Binder edits against an Actinomycetota alpha/beta fold hydrolase

Target sequence: MTKPEAFNVLRGEDGGELVVVADFAATGRQAATFHDLVKLLDTTHTVWETAPVPWGQEAGMTGADQAERWLDGIRDSGLKVRALLGFCGGGIYAGIMADRIAQWQDRPRLVLFDPGFAERRMLTEHVEGFYRRLAKAFTEEQLAAGRRRVAEASAAPGALELADRLGALFHEELRPAIVRAGWSERAADDGADLVNGYLHWLAGAVDLDPRPAWRAADVLNSATPGIGLHIIPEGERPAMFGTTRFFDVPHGDLLRTAEVAEAADALLAGSARPRADAQK

Starting binder sequence: MTPKEIVEEIKENSDNSDLYKIKDILKGINNDYDDYPKLLKELRKRAKYFDEEFFRKVETILLMILLFGPE

Predicted structure:
């Protein structure tokens, strides 16, 4: 079996079915990733994580284009997909892929972890956050100019052009600030590439509608206010998702929690059972 | 943990090539640590004694933790 370039292998094959996990973990965030969850899973299935579009190739790639790149890799593998797992914004891509995979094989199970929505304002909020965390490398005049530049970029007609403008702004203003703050030029370049990739990944998700697929999803949600299901009134959740379950852990710990892994294992175990087996 | 203690913990794991362990060491820093200049200075002091590519990756991870926060 050949690993396609569109994925990172989190668990090697054992002759079984494929589990695909969707997340942009390349940022190196402190919150748990699917790398953490896989260590806790009992399942022996092959686990592939969606890899970002190669740096420098993001321009013009819609969310549908990004999903098609991953779908091509799955198609070329010839593997049966047991499940799609999505973390936060990755749940959007996981939902889209689950619906598309159902066109050529049995519908995979869809499991969402703190499912997130994507809105274009999230792109500007991230860049505003970068300015705040680097504020000591700027004068107040530079920060005011930065705010004006973010506002100007926000006039972009769509999320992809907004991502392009904000990526360029990062290279022009925030990359030099990183170097002024004492980081190496190599780290500043790597950071700019990662930020540009993340903004384009998020921008791609803005135009996707995962809600049809989410109606069949099982949701595993943290206790963190304002995250995942917490932003959705309780009475509306049954119409939006298949099942929902809450865990008394923060968002950042969800994918490193043993009880969450147990729930995920149980969902994976049931996804391919024939109806006669389901009666046992 | 002091900046020096953090860098020594990273050093103890540098031969592992497992950057996930380094990420685990660093994830507590963002919540409780507000002296990135000292940590970066300690990291740079030691970069010339170790695999340069390893410490470049560690620096990039630390920068991303700063930029994205606890997300």
């Amino acid at each position: 079996m050949t690993k396609p370039e569109a994925f990172n292998v989190l668990r090697g094959e054992d002759g079984g079915e494929l589990v695909v996990v969707a997340d942009f973990a390349a940022t190196g965030r402190q919150a748990a990733t699917f790398h953490d969850l896989v260590k806790l899973l009992d399942t022996t299935h092959t686990v592939w994580e969606t890899a970002p579009v190669p740096w420098g190739q993001e321009a013009g790639m819609t969310g549908a284009d990004q999903a098609e790149r991953w779908l091509d890799g799955i198609r070329d593998s010839g593997l049966k997909v047991r499940a799609l797992l999505g973390f936060c914004g990755g749940g959007i891509y996981a939902g889209i892929m689950a619906d598309r995979i159902a066109q050529w094989q049995d519908r995979p199970r869809l499991v969402l972890f703190d499912p997130g929505f994507a809105e274009r304002r999230m792109l500007t909020e991230h860049v505003e956050g970068f300015y705040r965390r680097l504020a000591k490398a700027f004068t107040e005049e530079q920060l005011a100019a930065g705010r004006r530049r973010v506002a100007e970029a926000s006039a972009a007609p769509g999320a992809l052009e907004l991502a392009d403008r904000l990526g360029a702004l990062f290279h022009e203003e925030l990359r030099p600030a990183i170097v002024r703050a004492g980081w190496s030029e190599r780290a500043a370049d790597d950071g700019a590439d990662l930020v540009n990739g993340y903004l384009h990944w998020l921008a791609g998700a803005v135009d996707l509608d995962p809600r049809p697929a989410w109606r069949a999803a099982d949701v595993l949600n943290s206790a963190t206010p304002g995250i995942g299901l917490h932003i959705i009134p309780e009475g509306e959740r049954p119409a939006m998702f298949g099942t929902t379950r809450f865990f008394d852990v923060p968002h950042g710990d969800l994918l490193r929690t043993a009880e969450v892994a147990e729930a995920a294992d149980a969902l994976l175990a049931g996804s391919a059972r024939p109806r006669a087996d389901a009666q046992k | 943990m002091t900046p020096k203690e953090i860098v020594e913990e990273i050093k103890e794991n540098s031969d592992n090539s497992d950057l996930y362990k380094i990420k685990d060491i660093l994830k507590g820093i963002n919540n409780d640590y507000d002296d990135y200049p000292k940590l970066l200075k300690e990291l740079r002091k030691r970069a010339k004694y170790f695999d340069e590519e390893f410490f470049r990756k560690v620096e990039t991870i630390l920068l991303m933790i700063l930029l994205f926060g606890p997300e």

All structures and binding effects described here are computed predictions, not laboratory measurements.

Step 1. Would the p.Lys27Gln variant bind less well than the baseline, the starting design?

Prediction: No, about as well. In binder helix 2, Lys27 touches target Gln30 and lies near the similarly positive target Arg256. Neutral glutamine hydrogen-bonds to both, but relieving the repulsion apparently counts for little. Lys27 stays.

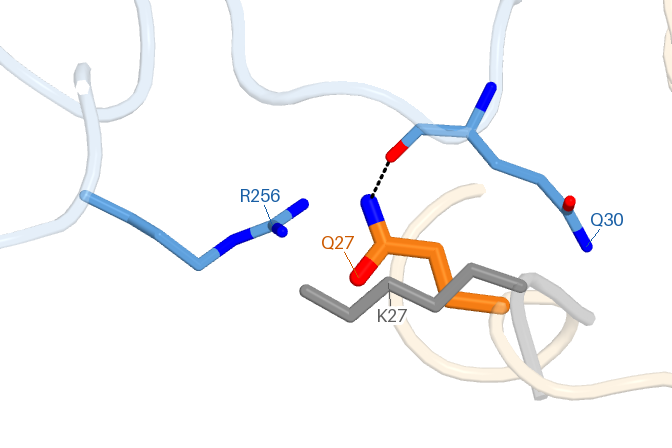
The p.Lys27Gln site with target Gln30 and Arg256, showing the old side chain in gray, the new in orange and target residues in blue. These views use one predicted model apiece and draw its polar contacts as dashes; the description keeps to bonds found in a majority of the models.

Step 2. Could p.Pro70Gly weaken the interaction?

Prediction: Unlikely; it should stay similar. In the binder's tail, Pro70 grazes target Gln30 and Ala31, while glycine makes no lasting contact. There seems little to lose, and the baseline stands.

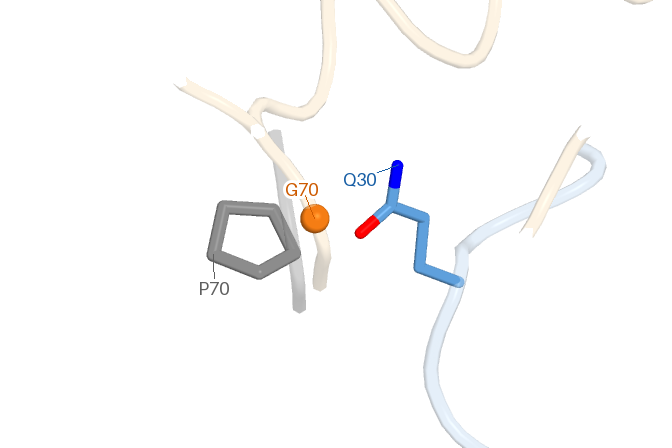
The p.Pro70Gly site with target Gln30.

Step 3. How does p.Asn31Ser look for binding?

Prediction: Unremarkable, with binding essentially unchanged. Binder loop residue Asn31 only brushes target Gln30, and the shorter serine gives up that marginal contact. The edit is dropped.

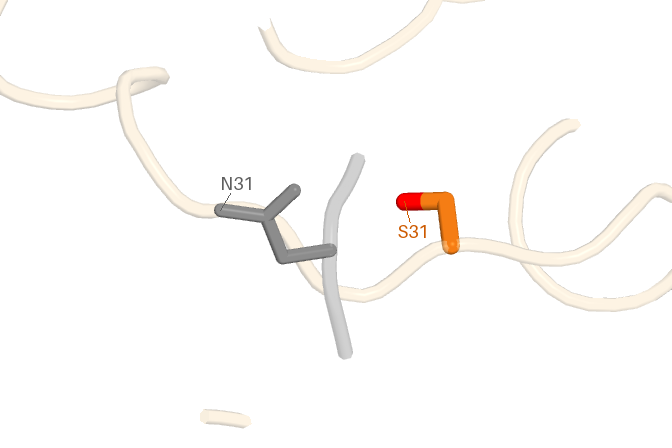
The p.Asn31Ser site, with the old binder overlaid on the new pose and no target residue near enough to draw.

Step 4. Would the p.Asn30Tyr variant bind less well than the baseline?

Prediction: No, about as well. Binder loop residue Asn30 has no steady partner, and even the larger tyrosine only skims target Gln30, suggesting a peripheral position. Asn30 stays.

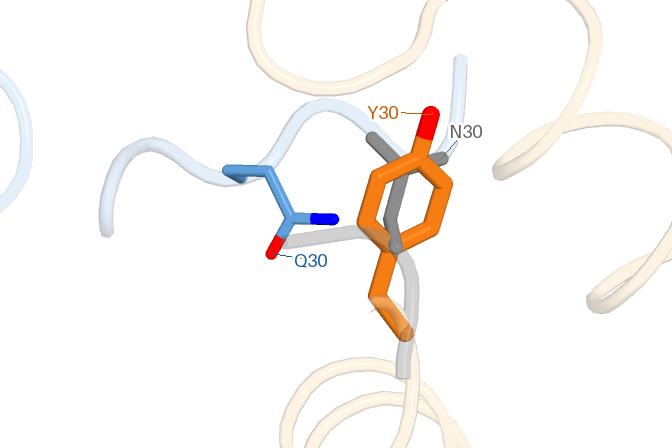
The p.Asn30Tyr site with target Gln30.

Step 5. Could p.Pro37Val weaken the interaction?

Prediction: Unlikely; it should strengthen it greatly. In binder helix 3, Pro37 makes no lasting contact, whereas valine lightly touches target Ala181 and Trp183. Binder Asp34 also comes to rest against target Lys136, and binder Glu59 gains a backbone hydrogen bond to target Trp183. Valine's own contacts hardly explain so large a gain; replacing rigid proline may let the helix settle better. This variant becomes the baseline.

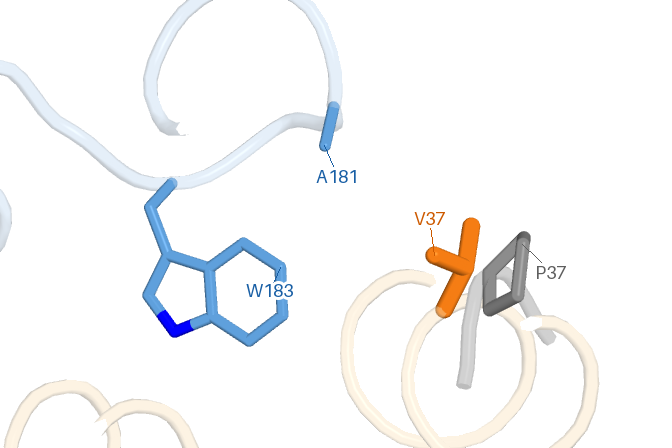
The p.Pro37Val site with target Ala181 and Trp183.

Step 6. How does p.Pro70Met look for binding?

Prediction: Unremarkable, with little change. The long, flexible methionine lies against target Arg133, replacing proline's faint contacts with target Gln30 and Ala31. As with glycine, this tail position seems tolerant. Pro70 stays.

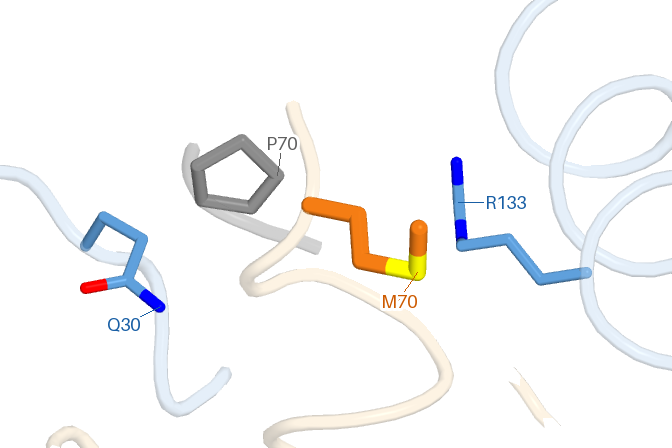
The p.Pro70Met site with target Gln30 and Arg133.

Step 7. Would the p.Glu71Gln variant bind less well than the baseline?

Prediction: No, about as well. The binder's terminal glutamate grazes target Arg29 and Ala31; glutamine does likewise and also brushes target Gln30. The side-chain charge appears unimportant, and the edit is dropped.

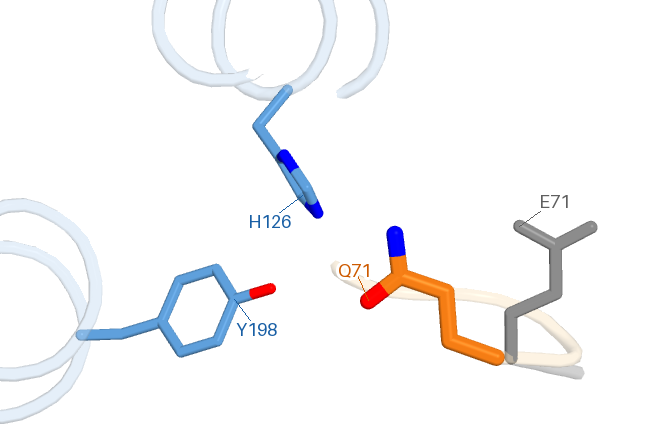
The p.Glu71Gln site with target His126 and Tyr198.

Step 8. Could p.Glu53Gln with p.Thr60Phe weaken the interaction?

Prediction: Unlikely; it should stay similar. Both sit in binder helix 4. Gln53 loses glutamate's salt bridge to target Arg186, while Phe60 presses against target Asp190, Gly191 and Leu194, which threonine only skims. Binder Arg56 loses its salt bridge to target Asp190. Added packing may offset the lost charge pairs. Neither edit is kept.

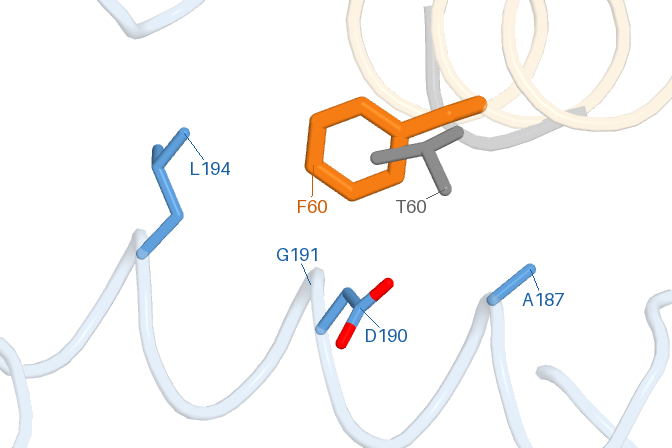
The p.Thr60Phe site with target Ala187, Asp190, Gly191 and Leu194.

Step 9. How does p.Thr60Tyr with p.Met64Gln look for binding?

Prediction: Unremarkable, with binding about level. Tyr60 leans on target Asp190 and hydrogen-bonds to its backbone. One helical turn along, polar Gln64 gives up methionine's packing against target Gly191 and Leu194, keeps contact with target Thr27 and hydrogen-bonds to the backbone of target Ala26. The exchanges may cancel, and the baseline stands.

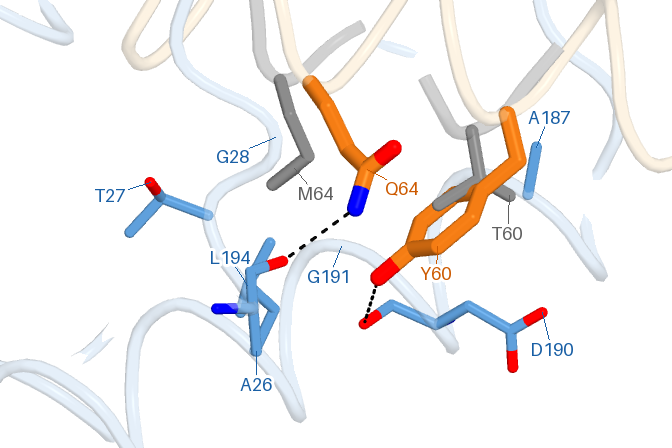
The p.Thr60Tyr and p.Met64Gln sites with target Ala26, Thr27, Gly28, Asp190, Gly191 and Leu194.

Step 10. Would the p.Tyr33Val variant bind less well than the baseline?

Prediction: Yes, less well. From binder helix 3, Tyr33 spans target Leu134, Lys136, Ala137 and Ala181, while valine retains only Lys136. The large ring probably covers a mostly nonpolar patch that valine cannot reach across. A new salt bridge from binder Asp32 to target Lys136 does not make up the loss, so Tyr33 stays.

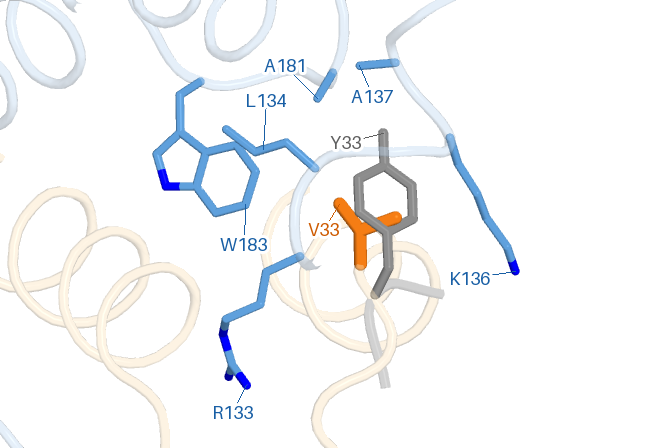
The p.Tyr33Val site with target Leu134, Lys136, Ala137 and Ala181.

Step 11. Could p.Arg56Asn with p.Phe68Gly weaken the interaction?

Prediction: Unlikely; it should strengthen it. In binder helix 4, Arg56 forms a salt bridge with target Asp190 but lies against positive target Arg186. Asparagine keeps both partners without the repulsion, now hydrogen-bonding to Asp190.

In the binder's tail, Gly68 surrenders phenylalanine's packing against target Thr27, His126, Phe130, Val195 and Tyr198, but makes a backbone-to-backbone hydrogen bond with target Gly28. Binder Tyr20 and Lys23 gain hydrogen bonds to target Glu49 and Ala25, respectively. Charge relief, a resettled tail or both could be responsible, since neither edit is tested alone. Both join the baseline.

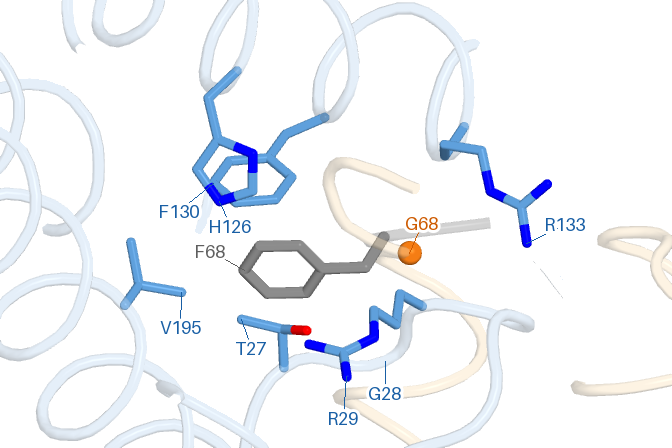
The p.Phe68Gly site with target Thr27, Gly28, His126, Phe130 and Val195.

Step 12. How does p.Asp24Lys look for binding?

Prediction: Unremarkable, with no clear change. In binder helix 2, Asp24 sits near negative target Asp36 but forms a salt bridge with target Lys39. Lysine removes both the repulsion and the bridge, and only grazes Asp36, plausibly an even trade. Asp24 stays.

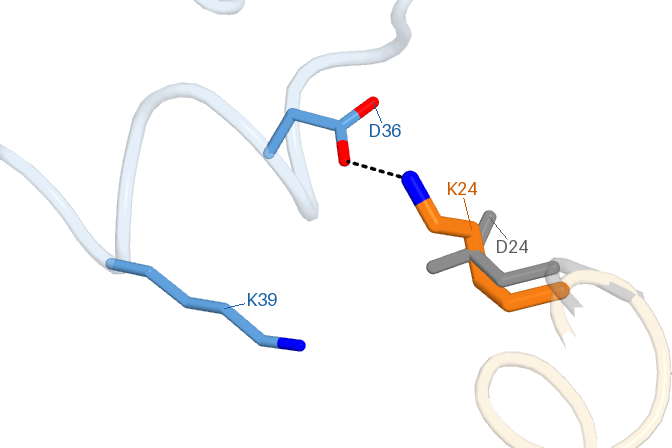
The p.Asp24Lys site with target Asp36 and Lys39.

Step 13. Would the p.Leu66Phe variant bind less well than the baseline?

Prediction: Yes, less well. Near the end of binder helix 4, Leu66 nestles against target Leu134 and Trp183, and its backbone hydrogen-bonds to target Arg133. Phenylalanine keeps these contacts and adds packing against Arg133. However, binder Ile65 loses its hydrogen bond to Arg133, and binder Asp34 its packing against target Lys136. The bulkier ring may unsettle a snug fit. Leu66 stays.

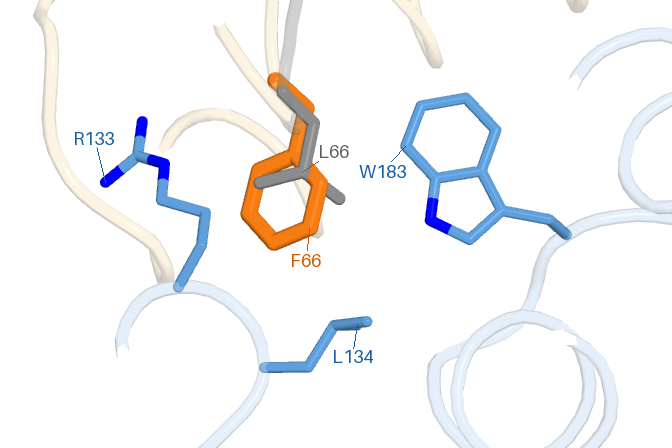
The p.Leu66Phe site with target Arg133, Leu134 and Trp183.

Step 14. Could p.Asn31Thr with p.Leu66Phe weaken the interaction?

Prediction: Yes, it likely weakens it. In this baseline, binder Asn31 hydrogen-bonds to target Arg133, which threonine merely brushes. Phe66 makes the same contacts as before, while binder Tyr33 loses its packing against target Leu134. Phenylalanine alone is already unfavorable, so threonine's share is uncertain. Neither is kept.

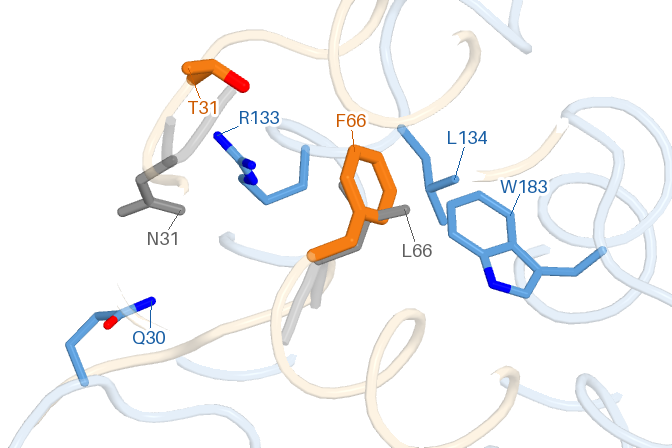
The p.Asn31Thr and p.Leu66Phe sites with target Gln30, Arg133, Leu134 and Trp183.

Step 15. How does p.Glu59Tyr with p.Pro70Leu look for binding?

Prediction: Poor; binding deteriorates sharply. In binder helix 4, Glu59 hydrogen-bonds to both the backbone and side chain of target Ser184. Tyrosine still lies against target Trp183, Ser184 and Ala187 but loses those bonds. In the tail, proline rests on target His126 and Tyr198, whereas leucine meets target Phe24, Ala26, Phe130 and Tyr198. Losing the polar anchor is a plausible cause, though position 70, tolerant in earlier baselines, is now more engaged and could contribute. Both edits are dropped.

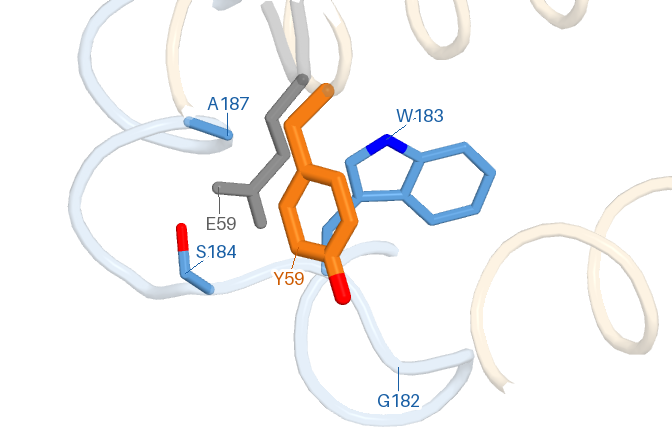
The p.Glu59Tyr site with target Gly182, Trp183, Ser184 and Ala187.

The best design carries p.Pro37Val, p.Arg56Asn and p.Phe68Gly, and is predicted to bind far better than the start.

Its sequence: MTPKEIVEEIKENSDNSDLYKIKDILKGINNDYDDYVKLLKELRKRAKYFDEEFFNKVETILLMILLGGPE

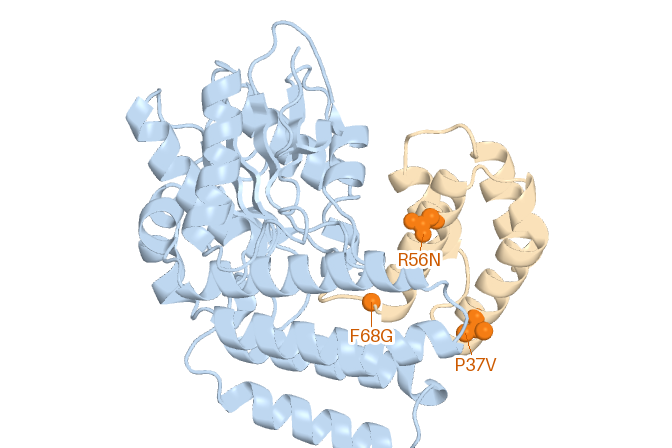
The final complex, with the target pale blue, the binder pale orange and side chains that differ from the start as orange spheres.

The predictions favor a nonpolar core. Binder Leu40, Leu62, Leu63 and Leu66 surround target Trp183, binder Leu67 meets target Phe130, Leu134 and Phe170, and binder Met64 covers target Gly191 and Leu194. Of these, only position 66 is edited alone, and it prefers leucine to phenylalanine. Nearby, binder position 33 favors a large aromatic ring, and position 37 strongly favors valine over proline.

Around that core, the predictions favor keeping binder Glu59 hydrogen-bonded to target Ser184, and pairing neutral binder Asn56, beside target Arg186 and Asp190, with Gly68 against the target's Gly28 loop. Charge edits at binder positions 24, 27 and 71 bring no clear gain. The changes to avoid are shrinking Tyr33, enlarging Leu66, and combining tyrosine at 59 with leucine at 70.